The target was the transcriptional regulator Spx from Bacillales.

Target sequence: MVTIYTAPNCLSSKKAKAWLEENNILYVERRIENLTIEEVKLIVGKTEEGLSEIISTRSNSYKKLEFDIEAASIQKLFRIICENPNFLRSPIIMDKKRLLSGYNETEIRRFLPRRVRKFLLEQAQLSFS

Starting minibinder sequence: QLYDLYLELKKLAKKKGNKKAEEFTIQFKVYKEDPDEDEDEEDKEKKKKESEKVLEKAIKSLQ

Structure prediction before any mutation:
């Protein structure tokens, strides 16, 4: 089950949903403004490089808050997101195994079924000469 | 070593402008991120060696 966390008026969120639908991937959409603390914990736990992977460091919210990524608690992060949903990057795409922050047309392919990914690798190998 | 070969192939494919090689590197990364949980350590090592040979052959073909 794929979950996509979206923001309103976000082109990248629209592109990600369109891609999932085109590839027949079932997903549940959640608005970032409606995140629970449990969802924030899950998202943080799936980052590979930490909070920098999911925080929109170019947002006005980030700059105004002088947020210390390395010292942040999950409770503090949750409160900031509740008050400033644009503090997170959008979309955040997640399943049981992995997380992708933002729309990336190559990285989003990780959410394809394993058999489909294997087939595509085999076709790419055959096409490559 | 596998990751280093992947990075080398990725750089070379981009430098040469070979779109099929670039597509292969994308699909290789995407598939290898999710190994089969049911495989024992011997099968994983065998597949790793096979993958290294594939990447080495691909690099040579672009040079």
């Amino acid at each position: 089950m794929v979950t996509i966390y979206t923001a309103p008026n976000c082109l990248s969120s629209k592109k990600a949903k369109a891609w999932l639908e085109e590839n027949n991937i079932l997903y549940v959409e959640r608005r970032i403004e409606n995140l629970t603390i449990e969802e924030v914990k899950l998202i943080v736990g799936k980052t590979e490089e930490g909070l920098s992977e999911i925080i929109s460091t170019r947002s006005n919210s980030y700059k105004k808050l002088e947020f210390d990524i390395e010292a942040a608690s999950i409770q503090k992060l949750f409160r900031i997101i509740c008050e400033n949903p644009n503090f997170l990057r959008s979309p955040i795409i997640m399943d049981k195994k992995r997380l992708l922050s933002g729309y990336n047309e190559t990285e989003i392919r990780r959410f394809l079924p394993r058999r489909v990914r294997k087939f595509l690798l085999e076709q790419a190998q055959l096409s490559f000469s | 070593q596998l990751y280093d070969l992947y990075l080398e192939l990725k750089k070379l494919a981009k430098k040469k402008g070979n779109k099929k090689a670039e597509e292969f590197t994308i699909q290789f990364k995407v598939y290898k991120e999710d190994p089969d949980e049911d495989e024992d350590e011997e099968d994983k090592e065998k597949k790793k060696k096979e993958s290294e040979k594939v990447l080495e052959k691909a690099i040579k073909s672009l040079q």

All structures and binding outcomes here were computed, with no experimental measurements behind them.

With E to K at position 23 and Q to M at position 27, both in helix 2, the binder was predicted to bind less tightly than the starting design. M27 kept the contacts with target L120, L121 and A124 and added T106. K23, however, replaced a salt bridge to target R109 with a like-charge pairing, a plausible reason for the decline.

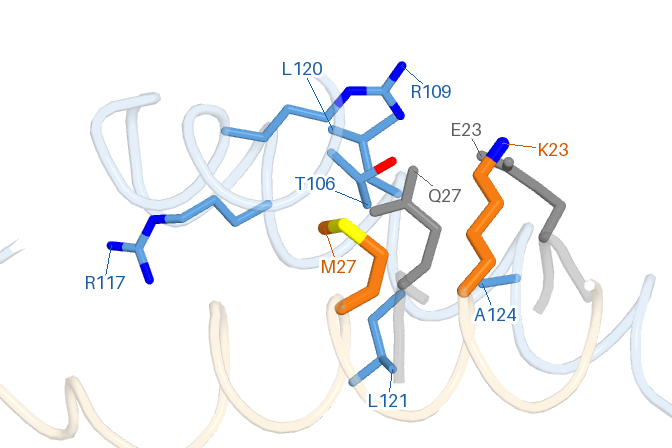
E to K at position 23 and Q to M at position 27 near target R109 and L121, with old side chains gray, new ones orange and target residues blue. Throughout, dashed lines are the polar contacts of just the one model drawn; the description keeps to bonds found in a majority of the models.

The variant combining E to Y at position 23 with P to R at position 35 was predicted to lower affinity sharply. It could not be placed reliably on the target. Tyrosine removed the charge that had paired with target R109, and arginine in the loop may have been repelled by nearby target R114.

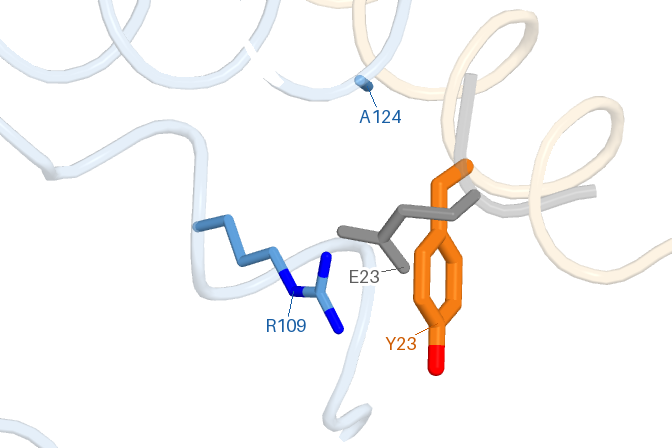
E to Y at position 23, laid onto the earlier pose, with target R109 and A124.

Once E to S at position 33 and A to F at position 58 were introduced, the modelled interaction weakened greatly. Binder E33 had formed a salt bridge with target R110, and A58, in helix 3, had rested against target F128. With no dependable model of the new complex, neither mutation could be singled out.

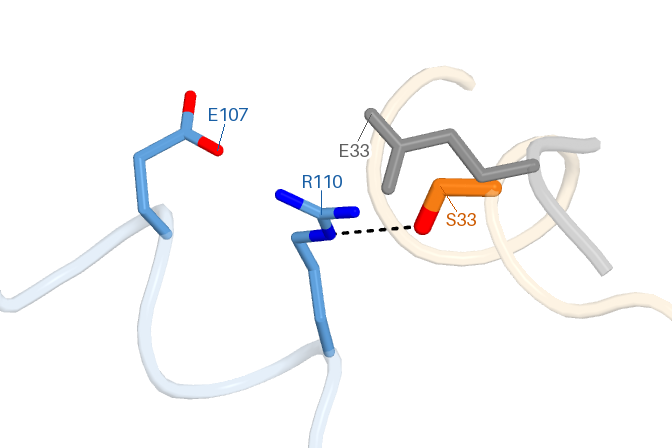
E to S at position 33, with target E107 and R110.

Relative to the starting design, A to W at position 21 and L to I at position 62 made a far poorer predicted binder, with no settled binding geometry. Both original residues had touched target F128. Tryptophan may have crowded that ring, or the branched isoleucine may have fitted it less well.

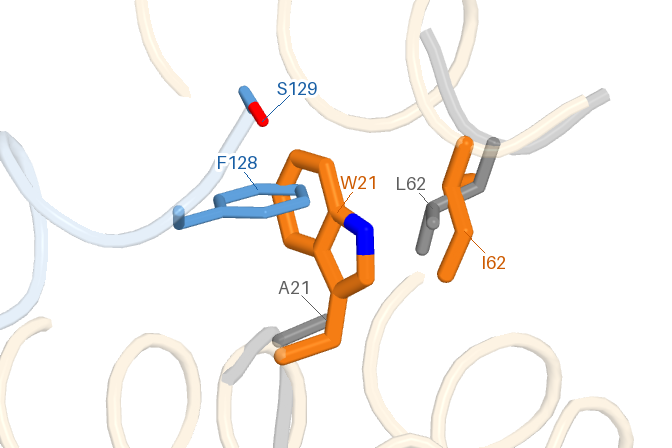
A to W at position 21 and L to I at position 62, laid onto the earlier pose, with target F128.

For E to Q at position 23 with I to A at position 26, the computed verdict was a severely impaired binder whose placement was uncertain. The mutations removed the charge facing target R109 and most of a side chain that had lain against target T106 and R109, probably loosening that side of the interface.

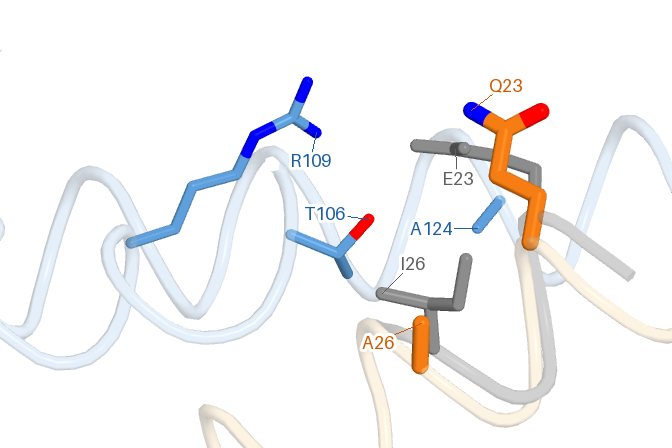
E to Q at position 23 and I to A at position 26, with target T106 and R109.

With K to R at position 29 and A to F at position 58, the binder was predicted to bind more tightly. R29 kept the salt bridge to target E107 and also lay against that residue, while F58 reached target Q125 as well as F128. The added contact apparently outweighed the loss of salt bridges from binder E23 and E33. This became the best design so far, and it suggested that F58 alone had not caused the earlier setback.

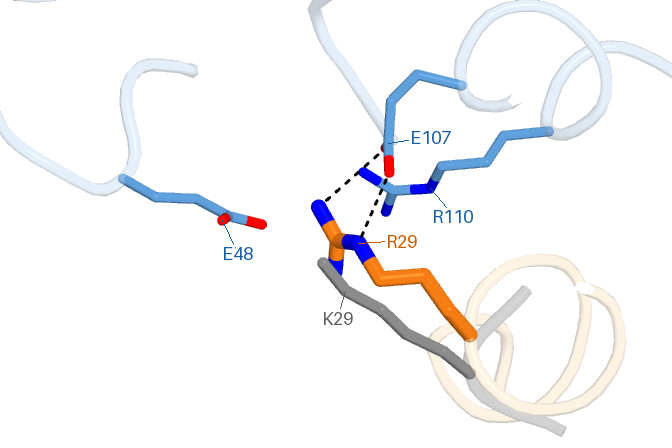
K to R at position 29, with target E107 and R110.

The variant carrying Q to H at position 27 and V to M at position 30 was predicted to reduce affinity steeply from that new level. No trustworthy complex emerged. Binder Q27 had touched target L120, L121 and A124, and V30 had touched target R109 and R117, so a poor fit at either central position could have been responsible.

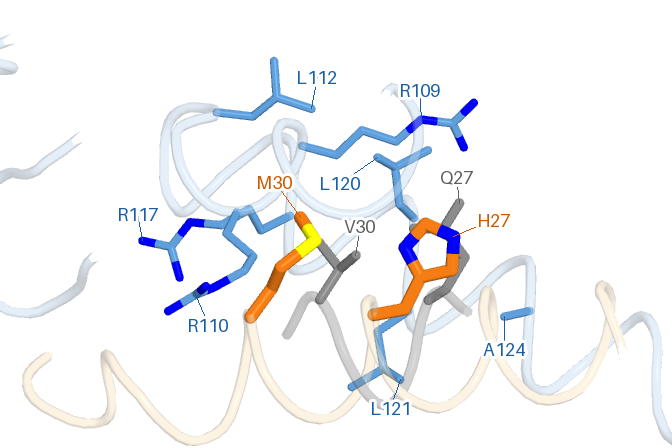
Q to H at position 27 and V to M at position 30, with target R109, R117 and L121.

After E to M at position 37 and F to H at position 58, the predicted interaction became much weaker and the binder's position doubtful. Loop residue E37 had made no stable contact. Histidine may have suited target Q125 and F128 less well than phenylalanine, although removing an acid near a basic surface could also have mattered.

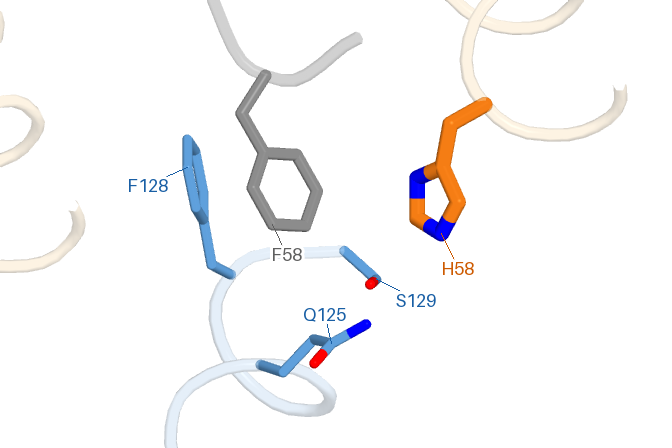
F to H at position 58, laid onto the earlier pose, with target Q125 and F128.

Against the best design so far, E to I at position 23 and I to T at position 26 gave a poorer predicted binder. Position 23 only grazed target A124 before and after, and position 26 still met target T106. The contacts did not explain the difference.

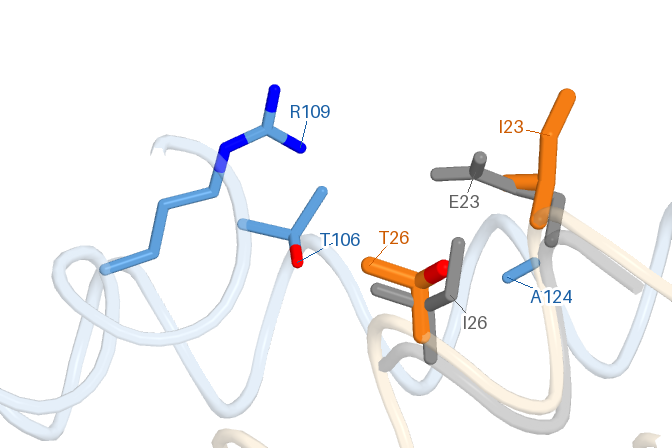
E to I at position 23 and I to T at position 26, with target T106 and A124.

The prediction for I to D at position 26 with R to Y at position 29 was impaired binding. D26 still touched target T106, and Y29 hydrogen-bonded to target E107 and R110. The salt bridge to E107 disappeared, however, as did the contact between binder F58 and target Q125, and the new contacts apparently did not compensate.

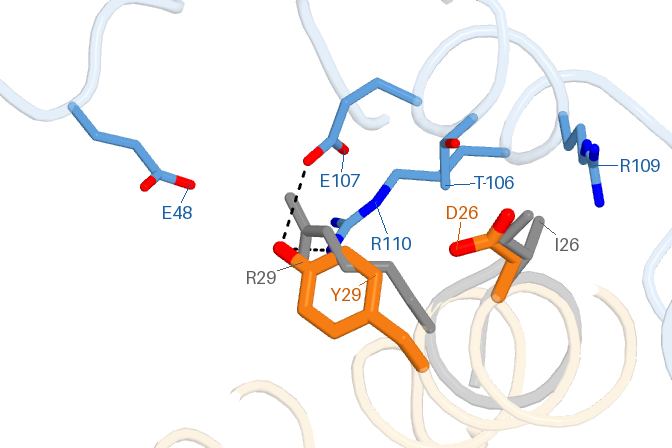
I to D at position 26 and R to Y at position 29, with target T106, E107 and R110.

Carrying I to L at position 26 and L to R at position 62, the binder was expected to bind far less tightly. Its placement was unresolved. Leucine altered the shape facing target T106, while arginine put a charge where a hydrophobic side chain had met target F128, perhaps the more disruptive change.

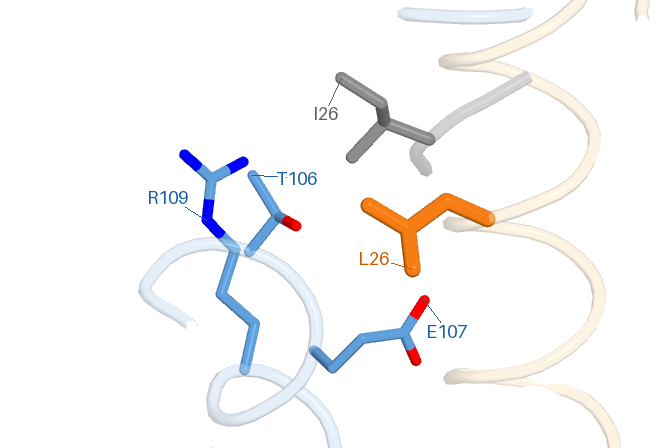
I to L at position 26, with target T106, E107 and R109.

The variant with Y to S at position 31 and D to K at position 34 was computed to lower affinity drastically, and it yielded no credible complex. Binder Y31 had lain against target R117, K118 and L121, and D34 had formed salt bridges with target K97, R98 and R117. Serine offered little surface, and lysine would probably have been repelled by that basic cluster.

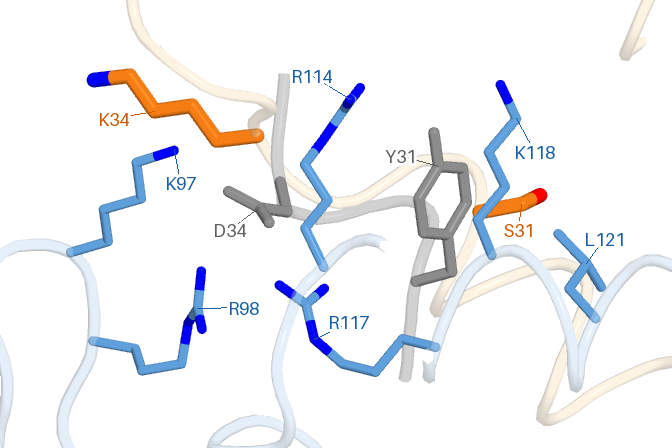
Y to S at position 31 and D to K at position 34, laid onto the earlier pose, with target K97, R98, R117 and L121.

Once Q to N at position 27 and S to K at position 61 were introduced, the modelled interaction strengthened. The shorter N27 gave up target A124 but kept L120 and L121 and hydrogen-bonded to R109. Whereas S61 had only brushed target F128, K61 lay along it and hydrogen-bonded to the backbone of F128 and S129. Binder E23 and E33 also regained their salt bridges. Either mutation could have helped, and both were carried forward.

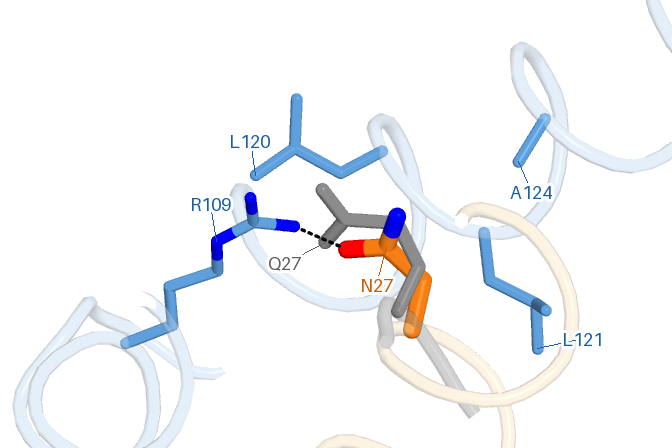
Q to N at position 27, with target R109, L120 and L121.

Relative to this design, K to E at position 20 and F to L at position 28 made a much poorer predicted binder. E20 still touched target F128 and added S127, and L28 still touched target L121. The charge reversal or the lost aromatic ring may have mattered, but the contacts gave no clear explanation.

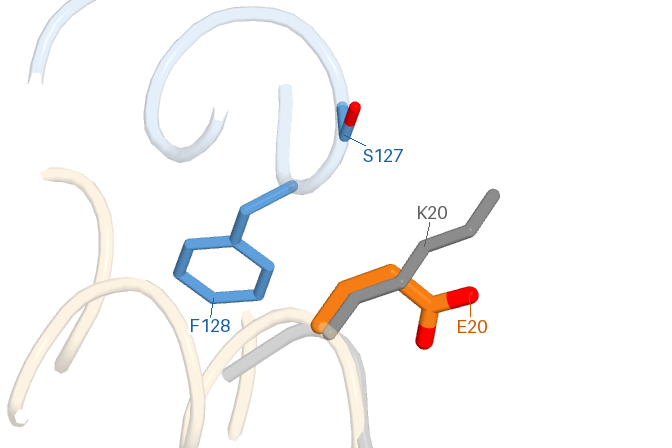
K to E at position 20, with target S127 and F128.

For V to F at position 30 with K to Y at position 32, the computed verdict was an improved binder. Valine had touched target R109 and R117, whereas F30 spread across T106, E107, R109 and R110 and kept the backbone hydrogen bond to R117. Y32 only skimmed target L121, where lysine had made no lasting contact. The broad ring at position 30 seemed the likelier contributor, though it was not tested alone, and the pair joined the best design so far.

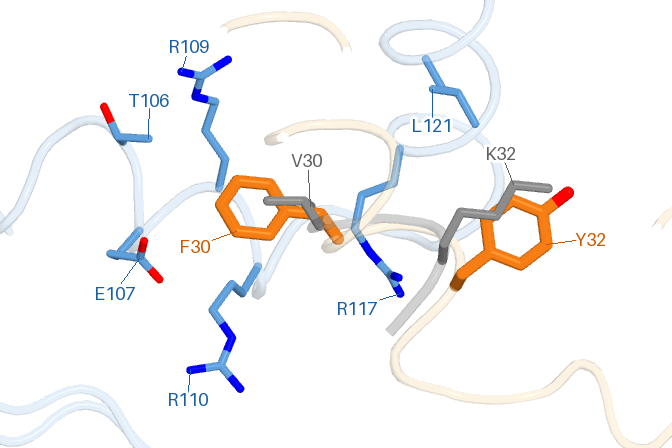
V to F at position 30 and K to Y at position 32, with target T106, R109, R110 and L121.

With K to E at position 47 and S to H at position 51, both in helix 3, the binder was predicted to hold the target more tightly. K47 had sat near the like charge of target R114. E47 only grazed target R114 and K118, and H51 lightly touched target L121 and Q125, so relief of repulsion was a plausible explanation. Both mutations were kept.

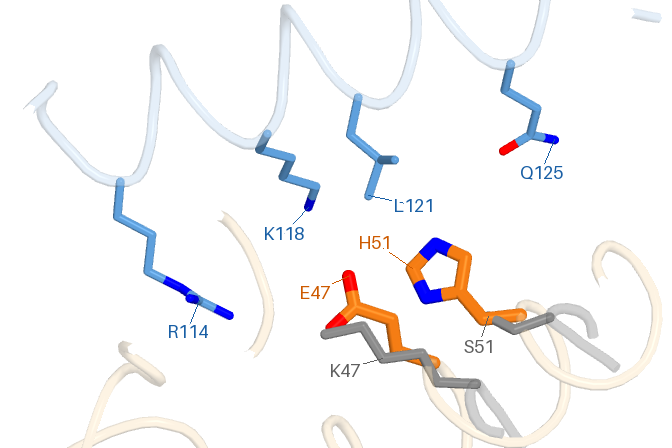
K to E at position 47 and S to H at position 51, with target R114, K118, L121 and Q125.

The variant pairing K to P at position 20 with E to R at position 39 was predicted to lower affinity. P20 still touched target F128, but loop residue R39 brought a positive charge close to target R114, and binder Y31 lost a hydrogen bond to that arginine. Repulsion or an altered backbone may have been responsible.

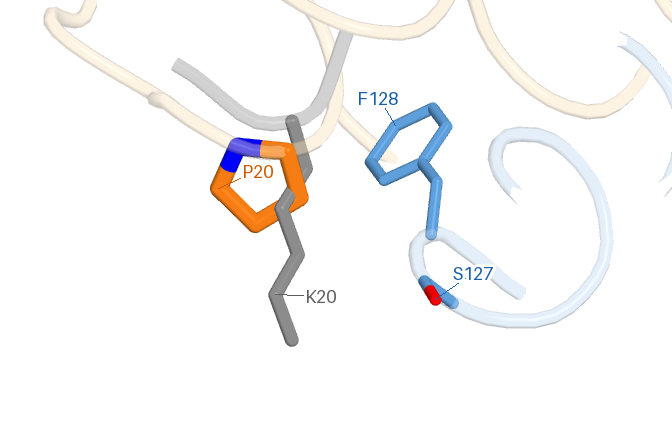
K to P at position 20, with target S127 and F128.

Following E to N at position 23 and F to V at position 58, the modelled interaction weakened. N23 lacked the salt bridge to target R109, and V58 kept target F128 but no longer reached Q125 or S129. Both losses could have contributed.

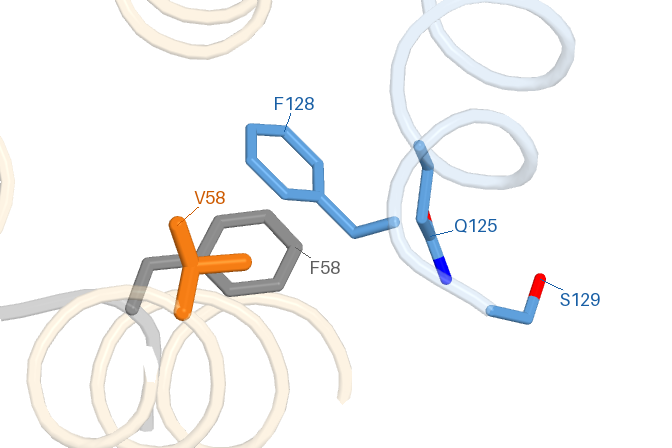
F to V at position 58, with target Q125, F128 and S129.

Compared with the best design so far, D to E at position 34 and F to N at position 58 gave a roughly equivalent predicted binder. E34 kept the salt bridges to target R98 and R117 but lost K97. N58 still touched target F128 and hydrogen-bonded to Q125, while binder E47 gained a salt bridge to target K118. Gains and losses apparently balanced, and neither mutation was kept.

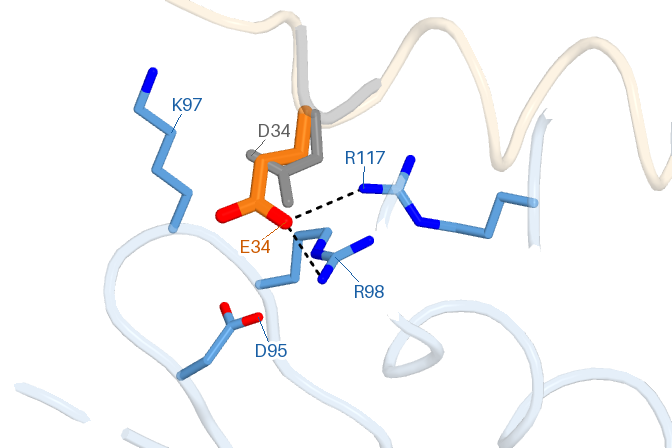
D to E at position 34, with target K97, R98 and R117.

The best design overall, predicted with a confident interface to bind far better than the start, carried N27, R29, F30, Y32, E47, H51, F58 and K61.

Its sequence: QLYDLYLELKKLAKKKGNKKAEEFTINFRFYYEDPDEDEDEEDKEKEKKEHEKVLEKFIKKLQ

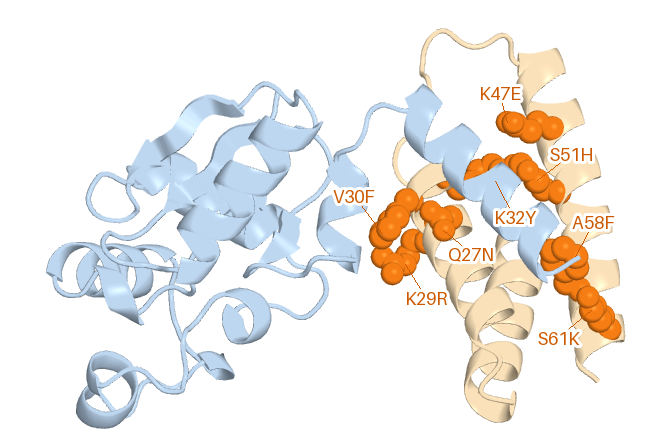
The final complex, with the target pale blue, the binder pale orange and side chains that differ from the start as orange spheres.

Although mutations were only tested in pairs, the predictions favored a hydrophobic core flanked by matched charges. Binder F24, N27, F28 and Y31 covered target L121 and its neighbors, while I26 and the aromatic F30 met the surface around target T106. Target F128 was surrounded by binder K20, the small A21, F58, the long K61 and the hydrophobic L62. Position 58 did well with phenylalanine, though asparagine was tolerated in one pairing.

The predictions also favored acids at binder positions 23, 33 and 34, facing target R109, R110, K97, R98 and R117, an acid at 47 near target R114, and arginine at 29 opposite target E107. They disfavored variants that added positive charge near the target's arginines, replaced E23 or I26, shrank the aromatic residues at 28 or 31, or put bulk at 21 or charge at 62.